# Fitting a minibinder to a swallowtail chitin-binding protein

The surface this binder covers belongs to a chitin-binding type-2 domain-containing protein from Papilio machaon. It is built from strands and loops, with aromatic and other nonpolar side chains lying among charged ones. The binder is a helical chain of 69 residues. Nothing here has been made or tested; all structures and binding effects are predictions.

Target sequence: MFCAEQAVSSAECKTQYGFFASPLATRSDCGKYRMCVEGKAFEMECAMGLAFNPETGRCDWPDLVPSCSAEEFLGFKCPPGTYDEFGKAYVVNFSIQGSCHYFFSCMEGVARLLVCDRGFAFDASVNRCVDATKVQCQEG

Starting binder: QSELRRRLKAQYRRFIVQAYDNSGDPELVKELLAEHLKDRPDRAELIKELMEEVEERRSWRRWRWRRWR

Folding the sequences together gives this model.
Amino acid sequence: MFCAEQAVSSAECKTQYGFFASPLATRSDCGKYRMCVEGKAFEMECAMGLAFNPETGRCDWPDLVPSCSAEEFLGFKCPPGTYDEFGKAYVVNFSIQGSCHYFFSCMEGVARLLVCDRGFAFDASVNRCVDATKVQCQEG
Amino acid sequence: QSELRRRLKAQYRRFIVQAYDNSGDPELVKELLAEHLKDRPDRAELIKELMEEVEERRSWRRWRWRRWR
């Protein structure tokens, strides 16, 4: 059972139903948003690694949310971009200590938090998701 | 009656799909629906129908947030 109360009773809903910027959000903590249901406000969080875009009412990659500092929010900084022999941007993945399924993925210096598909786990020796049966996973 | 129920379902469908898209947590969405519909005599059936929509959305959401583009 999670926390007993995630909602704040408030007259701060502009509409009966909607998704709005949270007063608790900051540039470095951009995953918080306010959800309104019949005028009652609930403080919510985007899925891990996503930031709330108040202009769309939707969670999205932090680098696409102008009010968010993706680097500060994710706590991860990509190295300079990697390019193939034709100058095309190349994705480079980085493992996360303590996680078998989440990893940072970088393209042109931009970081996003990704997760392996079901049945796969991230193999730090090859920096990609592989069949989970082939990875010694210790999350803890 | 029937028309009112259909309009209510459509309203909740759009809302809960967005709530699921944002959170990725179907149990959270189900809890929100249960609390919100607690006074409706048809809540169990309505919740079941709406959560079927969320479940159909699951594969799209997994696909969307597991790749760059």

Each mutant is compared with the parent sequence, meaning the best design up to that point.

## Helices 1 and 2 and the binder's tail

Would Glu31→Asp be a step backward for this binder? No, the prediction is more like standing still. Glu31, in helix 2, rests against the target's Phe2, while the shorter aspartate only grazes the target's Met1. The Phe2 contact seems to count for little, and the parent sequence stays.

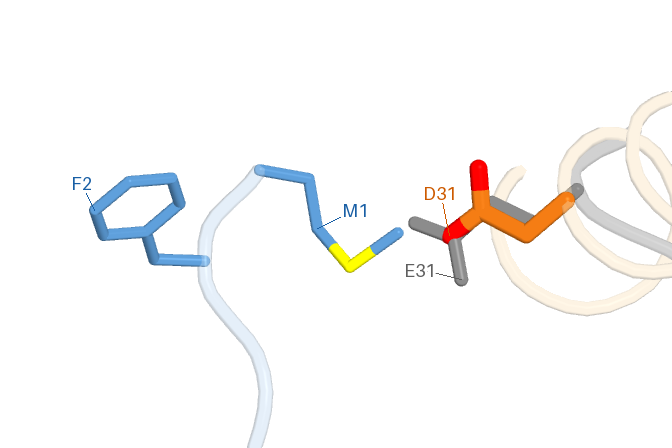
Glu31→Asp near the target's Met1 and Phe2, with the old side chain gray, the new one orange and target residues blue. In every panel, a dashed line is a polar contact in that particular model; only those that persist from model to model count as bonds in the text.

Does Tyr12→His/Phe15→Tyr/Asn22→Thr improve or worsen predicted binding? It worsens it greatly, and the binder shifts on the target. All three sites are in helix 1. His12 loses the tyrosine's hydrogen bonds to target Tyr17 and Glu38, and Tyr15 gives up the phenylalanine's contact with target Met35 and Val37. Asn22 hydrogen-bonds to the target backbone at Ala47, Gly57 and Cys59, whereas Thr22 merely leans on target Tyr33. Any of these losses could contribute.

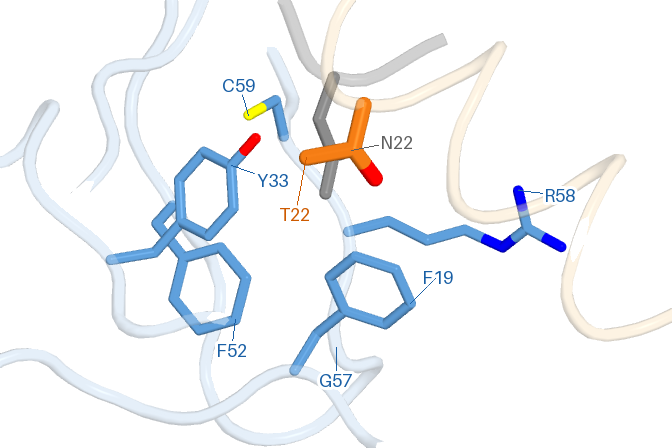
Asn22→Thr among target residues including Tyr33, Gly57, Arg58 and Cys59.

Is Asn22→Thr/Arg64→Tyr harmful or helpful to the complex? Very harmful, by prediction, and the mutant cannot be placed reliably on the target. It removes the Asn22 amide, along with the helix 3 charge that pairs with target Asp60. Threonine at 22 is common to this mutant and the previous one, which casts suspicion on it without isolating it.

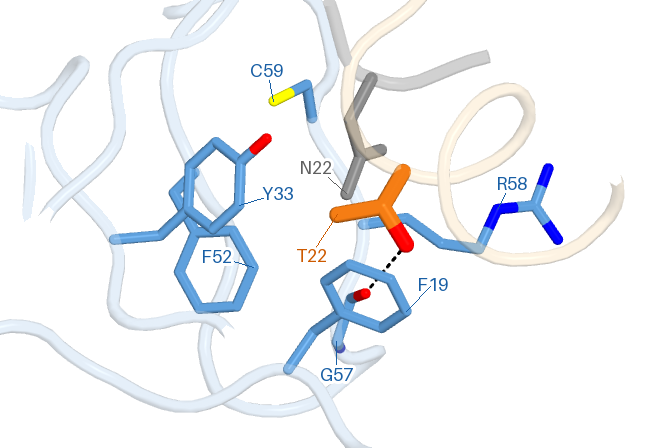
Asn22→Thr with the target's Phe19, Tyr33, Phe52 and Gly57 to Cys59.

Would Arg69→Thr set the binder back? No, predicted binding stays about level. The binder's terminal arginine only brushes target Met107, and threonine finds no lasting partner. There appears to be little to lose here, and the parent sequence is kept.

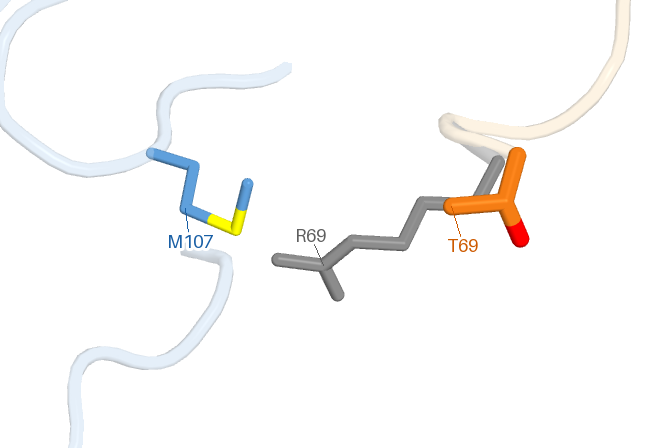
Arg69→Thr beside the target's Met107.

Can you tell me whether Gln18→Tyr/Arg61→Tyr improves or worsens binding? It is predicted to worsen it. In helix 1, Tyr18 still lies against target Phe19 and Arg58 but lacks the glutamine's hydrogen bond to the target's Gly57 backbone. Position 61, in helix 3, hardly meets the target either way. The lost bond is a plausible cause, and new salt bridges from binder Arg40 and Arg43 to target Glu38 do not rescue the mutant.

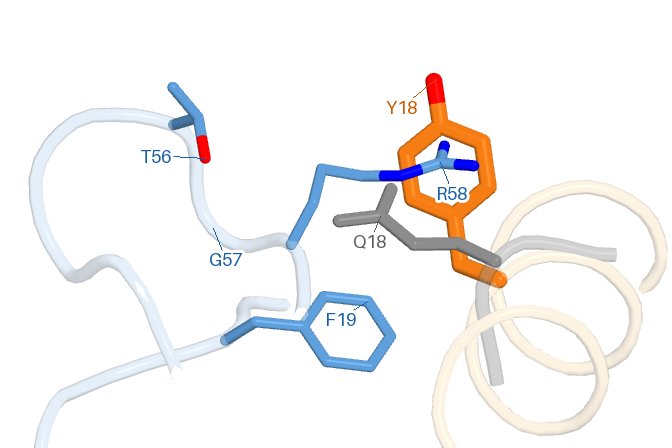
Gln18→Tyr next to the target's Phe19, Thr56, Gly57 and Arg58.

Is Tyr12→Ile/Ala19→Pro/Arg66→Glu harmful or helpful? The modelled harm is large, with no trustworthy arrangement of the complex. Isoleucine cannot make the hydrogen bonds of Tyr12, and proline may distort helix 1 where Ala19 meets target Phe19. In helix 3, glutamate puts a negative charge where Arg66 pairs with target Asp117. Their separate effects are unknown.

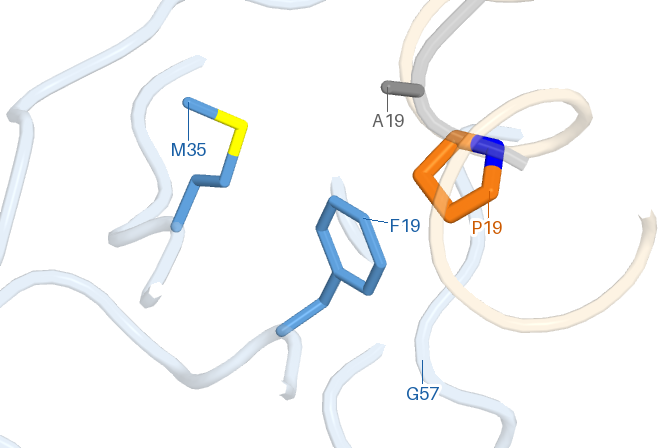
Ala19→Pro near the target's Phe19, Met35 and Gly57.

Would Arg66→Ser/Trp68→Arg be a step backward? Yes, predicted binding falls sharply, and the binder moves. Trp68, in the tail, nestles among target Val91, Ser105, Cys106, Met107, Val110 and Arg112 and hydrogen-bonds to Ser105. Arg68 holds on to none of them. Ser66 loses the salt bridge to target Asp117 and makes a backbone hydrogen bond with target Arg112. A flexible, charged chain is probably a poor substitute for the broad indole ring in this largely nonpolar site.

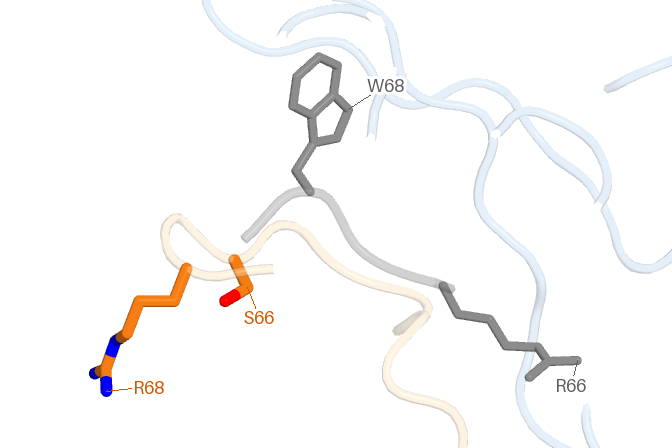
Arg66→Ser/Trp68→Arg, with the old binder laid onto the new pose and no target residue close enough to draw.

## Around binder position 22 and along helix 3

Does Asn22→Lys improve or worsen predicted binding? It worsens it severely, leaving no dependable model of the complex. This time the position is changed alone. Asn22 fits against target Tyr33, Arg58 and Cys59 while bonding to the target's backbone. Its compact amide can both donate and accept hydrogen bonds, which probably suits this site in a way that neither long, charged lysine nor branched threonine can match.

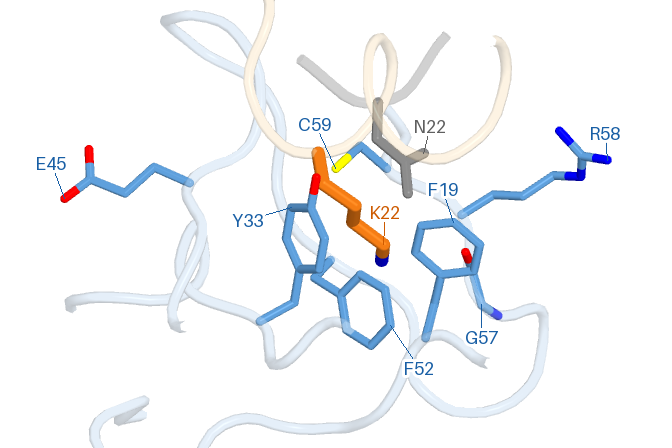
Asn22→Lys, laid onto the parent's pose, near the target's Tyr33, Glu45, Gly57, Arg58 and Cys59.

Is Arg66→Ser harmful or helpful to the complex? Helpful, in the prediction, and this mutant becomes the parent sequence. Serine simply rests on target Asp117, giving up the arginine's salt bridge there and its hydrogen bond to the target's Cys116 backbone. Binder Arg62 now also packs against Asp117, so a small residue at 66 may make room for its helical neighbor. The result also points to Trp68→Arg as the damaging half of the earlier pair.

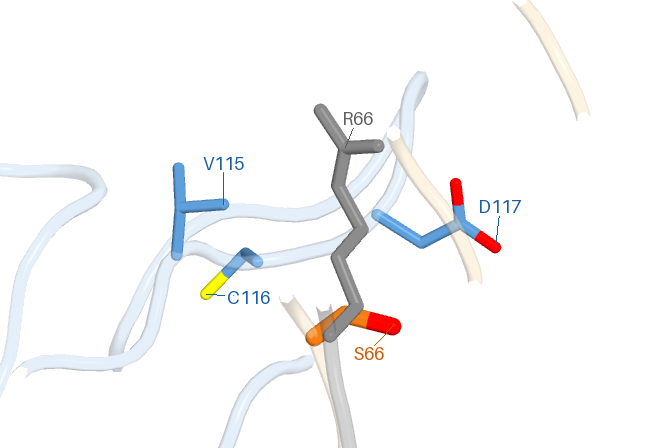
Arg66→Ser beside the target's Val115, Cys116 and Asp117.

Would Ser23→Met be a step backward? Yes, a long one for predicted binding. Binder Ser23 sits at the fringe of target Tyr33, Glu45 and Ala47. Methionine reaches target Met44, but binder Leu28 loses that same partner, and Asn22 loses its hydrogen bond to target Gly57. The long side chain may be displacing more useful contacts.

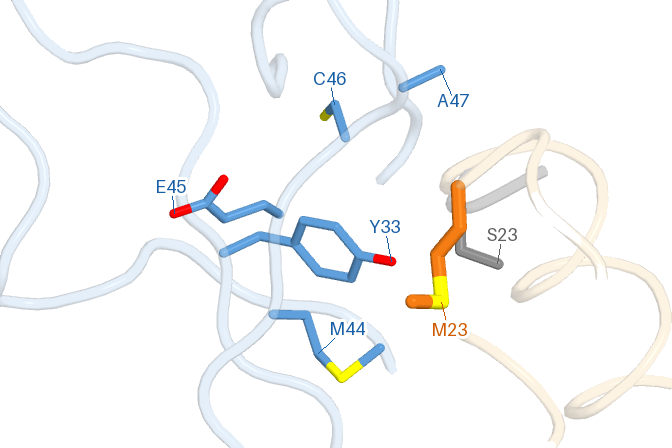
Ser23→Met near the target's Tyr33 and Met44 to Ala47.

Can you tell me whether Arg62→Tyr/Trp65→Arg improves or worsens binding? It is predicted to be far worse. Arg62 lies along target Val115, Asp117 and Arg118 and hydrogen-bonds to the Cys116 backbone, while tyrosine makes no sustained contact. Arg65 keeps the tryptophan's packing on target Leu50 and Trp61, loses target Asp60, and adds bonds to the target backbone at Met48 and Leu113. Losing Arg62 may be the larger cost, though the pair cannot be separated.

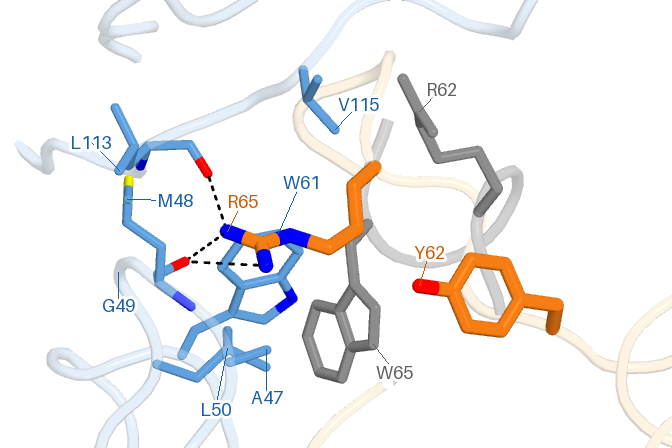
Arg62→Tyr/Trp65→Arg with target residues including Met48, Leu50, Trp61, Leu113 and Val115.

Is Ser66→His harmful or helpful? Harmful to the modelled complex. Histidine extends the contact from target Asp117 to Val115 and Cys116 and bonds to the Val115 backbone. However, binder Trp65 loses its own backbone bond to Val115, and Arg62 leaves target Arg118 while gaining a salt bridge to Asp117. As with arginine, extra bulk at 66 may interfere with its neighbors.

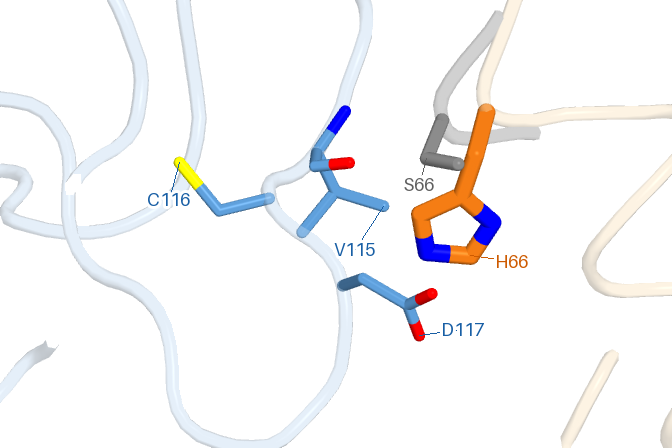
Ser66→His against the target's Val115, Cys116 and Asp117.

Would Ala19→Ile set the binder back? Yes, predicted binding weakens. Isoleucine keeps the alanine's contact with target Phe19 and adds target Met35. One turn along helix 1, though, Asn22 loses target Gly57 and Arg58, gaining a hydrogen bond to Tyr33 instead, and binder Leu28 comes off target Met44. The larger residue may nudge Asn22 out of its preferred fit.

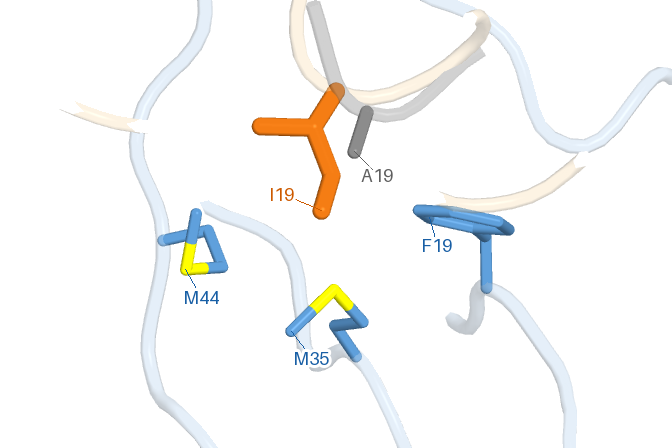
Ala19→Ile near the target's Phe19, Met35 and Met44.

Does Arg61→Lys/Arg62→Lys/Ser66→Thr improve or worsen predicted binding? It worsens it, although the charges are preserved. Thr66 adds packing on target Val115 and a hydrogen bond to Asp117, but neither lysine stays in touch with the target. Arg61 has little contact to lose, whereas Arg62 has plenty. Together with the tyrosine mutant, this suggests that position 62 relies on arginine's flat, hydrogen-bonding guanidinium group, though it is never changed alone.

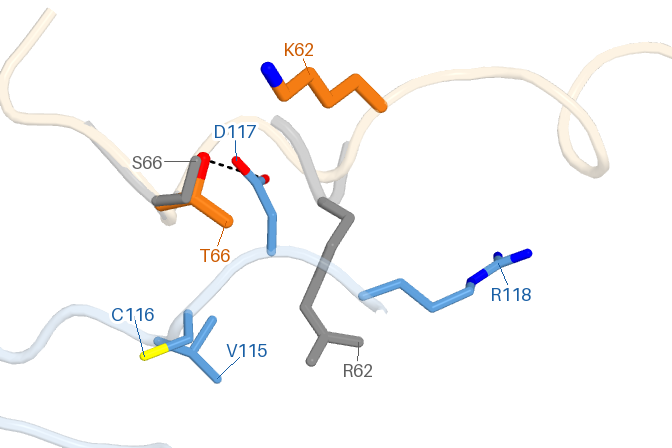
Arg62→Lys/Ser66→Thr beside the target's Val115 to Arg118.

## The target's Tyr17, Val37 and Trp61 patches

Is Gln11→Arg/Phe15→Ile/Trp65→Met harmful or helpful? Helpful, as computed, and all three mutations pass into the parent sequence. Arg11 lies against target Tyr17, where the parent's glutamine has no stable contact. Ile15 keeps target Tyr17 and Phe19 but releases Met35 and Val37, while binder Tyr12 picks up Val37 and a hydrogen bond to target Glu38. Met65 drops target Asp60 but retains Leu50, Trp61 and the backbone bond to Val115. Smaller nonpolar residues appear adequate at 15 and 65, but no single mutation can take the credit.

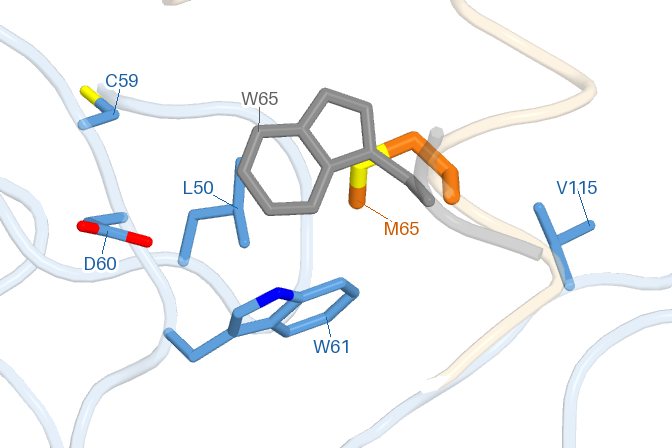
Trp65→Met among the target's Leu50, Cys59, Asp60, Trp61 and Val115.

Would Ser23→Thr/His36→Leu be a step backward? No, it is a predicted step forward, and both mutations are kept. Thr23 remains at the fringe, lightly touching target Tyr33 and Met44 to Ala47. In helix 2, Leu36 packs on target Val37 and Phe42 just as histidine does, and may suit these nonpolar partners better. Yet binder Ile15 and Ala19 lose target Phe19, and binder Lys38 approaches the like charge of target Lys40, so the contacts do not clearly explain the gain.

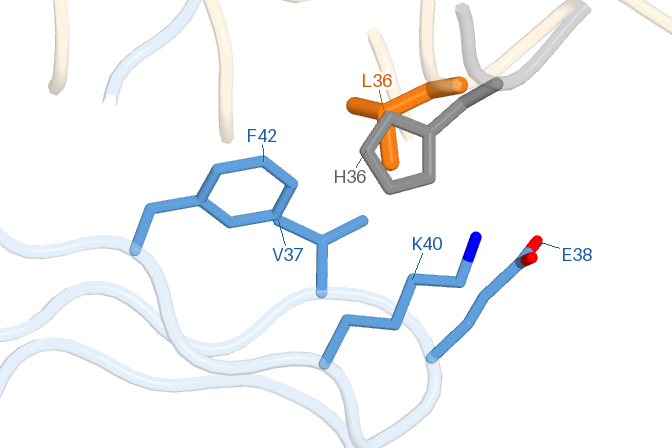
His36→Leu near the target's Val37, Glu38, Lys40 and Phe42.

## What this target wants from a binder

The best design carries Gln11→Arg/Phe15→Ile/Ser23→Thr/His36→Leu/Trp65→Met/Arg66→Ser. It is predicted to bind far better than the starting binder, and its interface is modelled with confidence.

Final binder: QSELRRRLKARYRRIIVQAYDNTGDPELVKELLAELLKDRPDRAELIKELMEEVEERRSWRRWRMSRWR

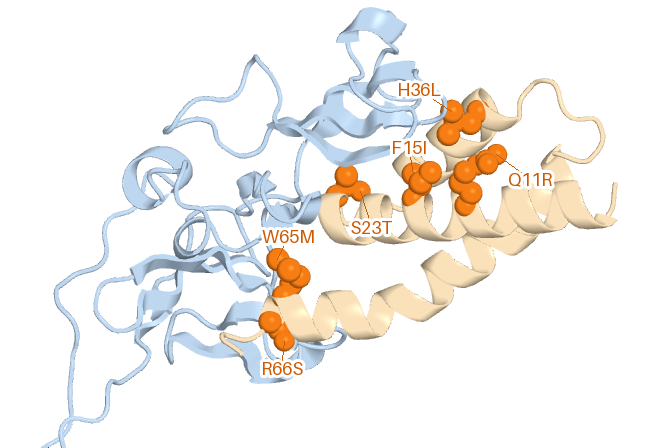
The whole final complex, with the target pale blue, the binder pale orange and side chains that differ from the start as orange spheres.

In helix 1, the predictions favor amides that bond to the target's backbone: Asn22 above all, at Gly57 and Cys59, and probably Gln18 at Gly57. Beside them, binder Asp21 pairs with target Arg58, and small residues fare best at binder positions 19 and 23. The favored design also sets Arg11 and Ile15 on target Tyr17, with Tyr12 bonding to target Glu38. In helix 2, leucines at 32 and 36 cover target Met35, Val37, Phe42 and Met44.

In helix 3 and the tail, the predictions favor Arg62 along target Val115 to Arg118, a nonpolar residue such as Met65 on target Leu50 and Trp61, a small Ser66, and the large ring of Trp68 between target Val91, Met107 and Arg112. Binder positions 31 and 69 tolerate the changes tried.

The predictions argue against replacing binder Asn22, Arg62 or Trp68, and against adding much bulk at 19, 23 or 66, where a new contact can come at the expense of a neighbor's hydrogen bond.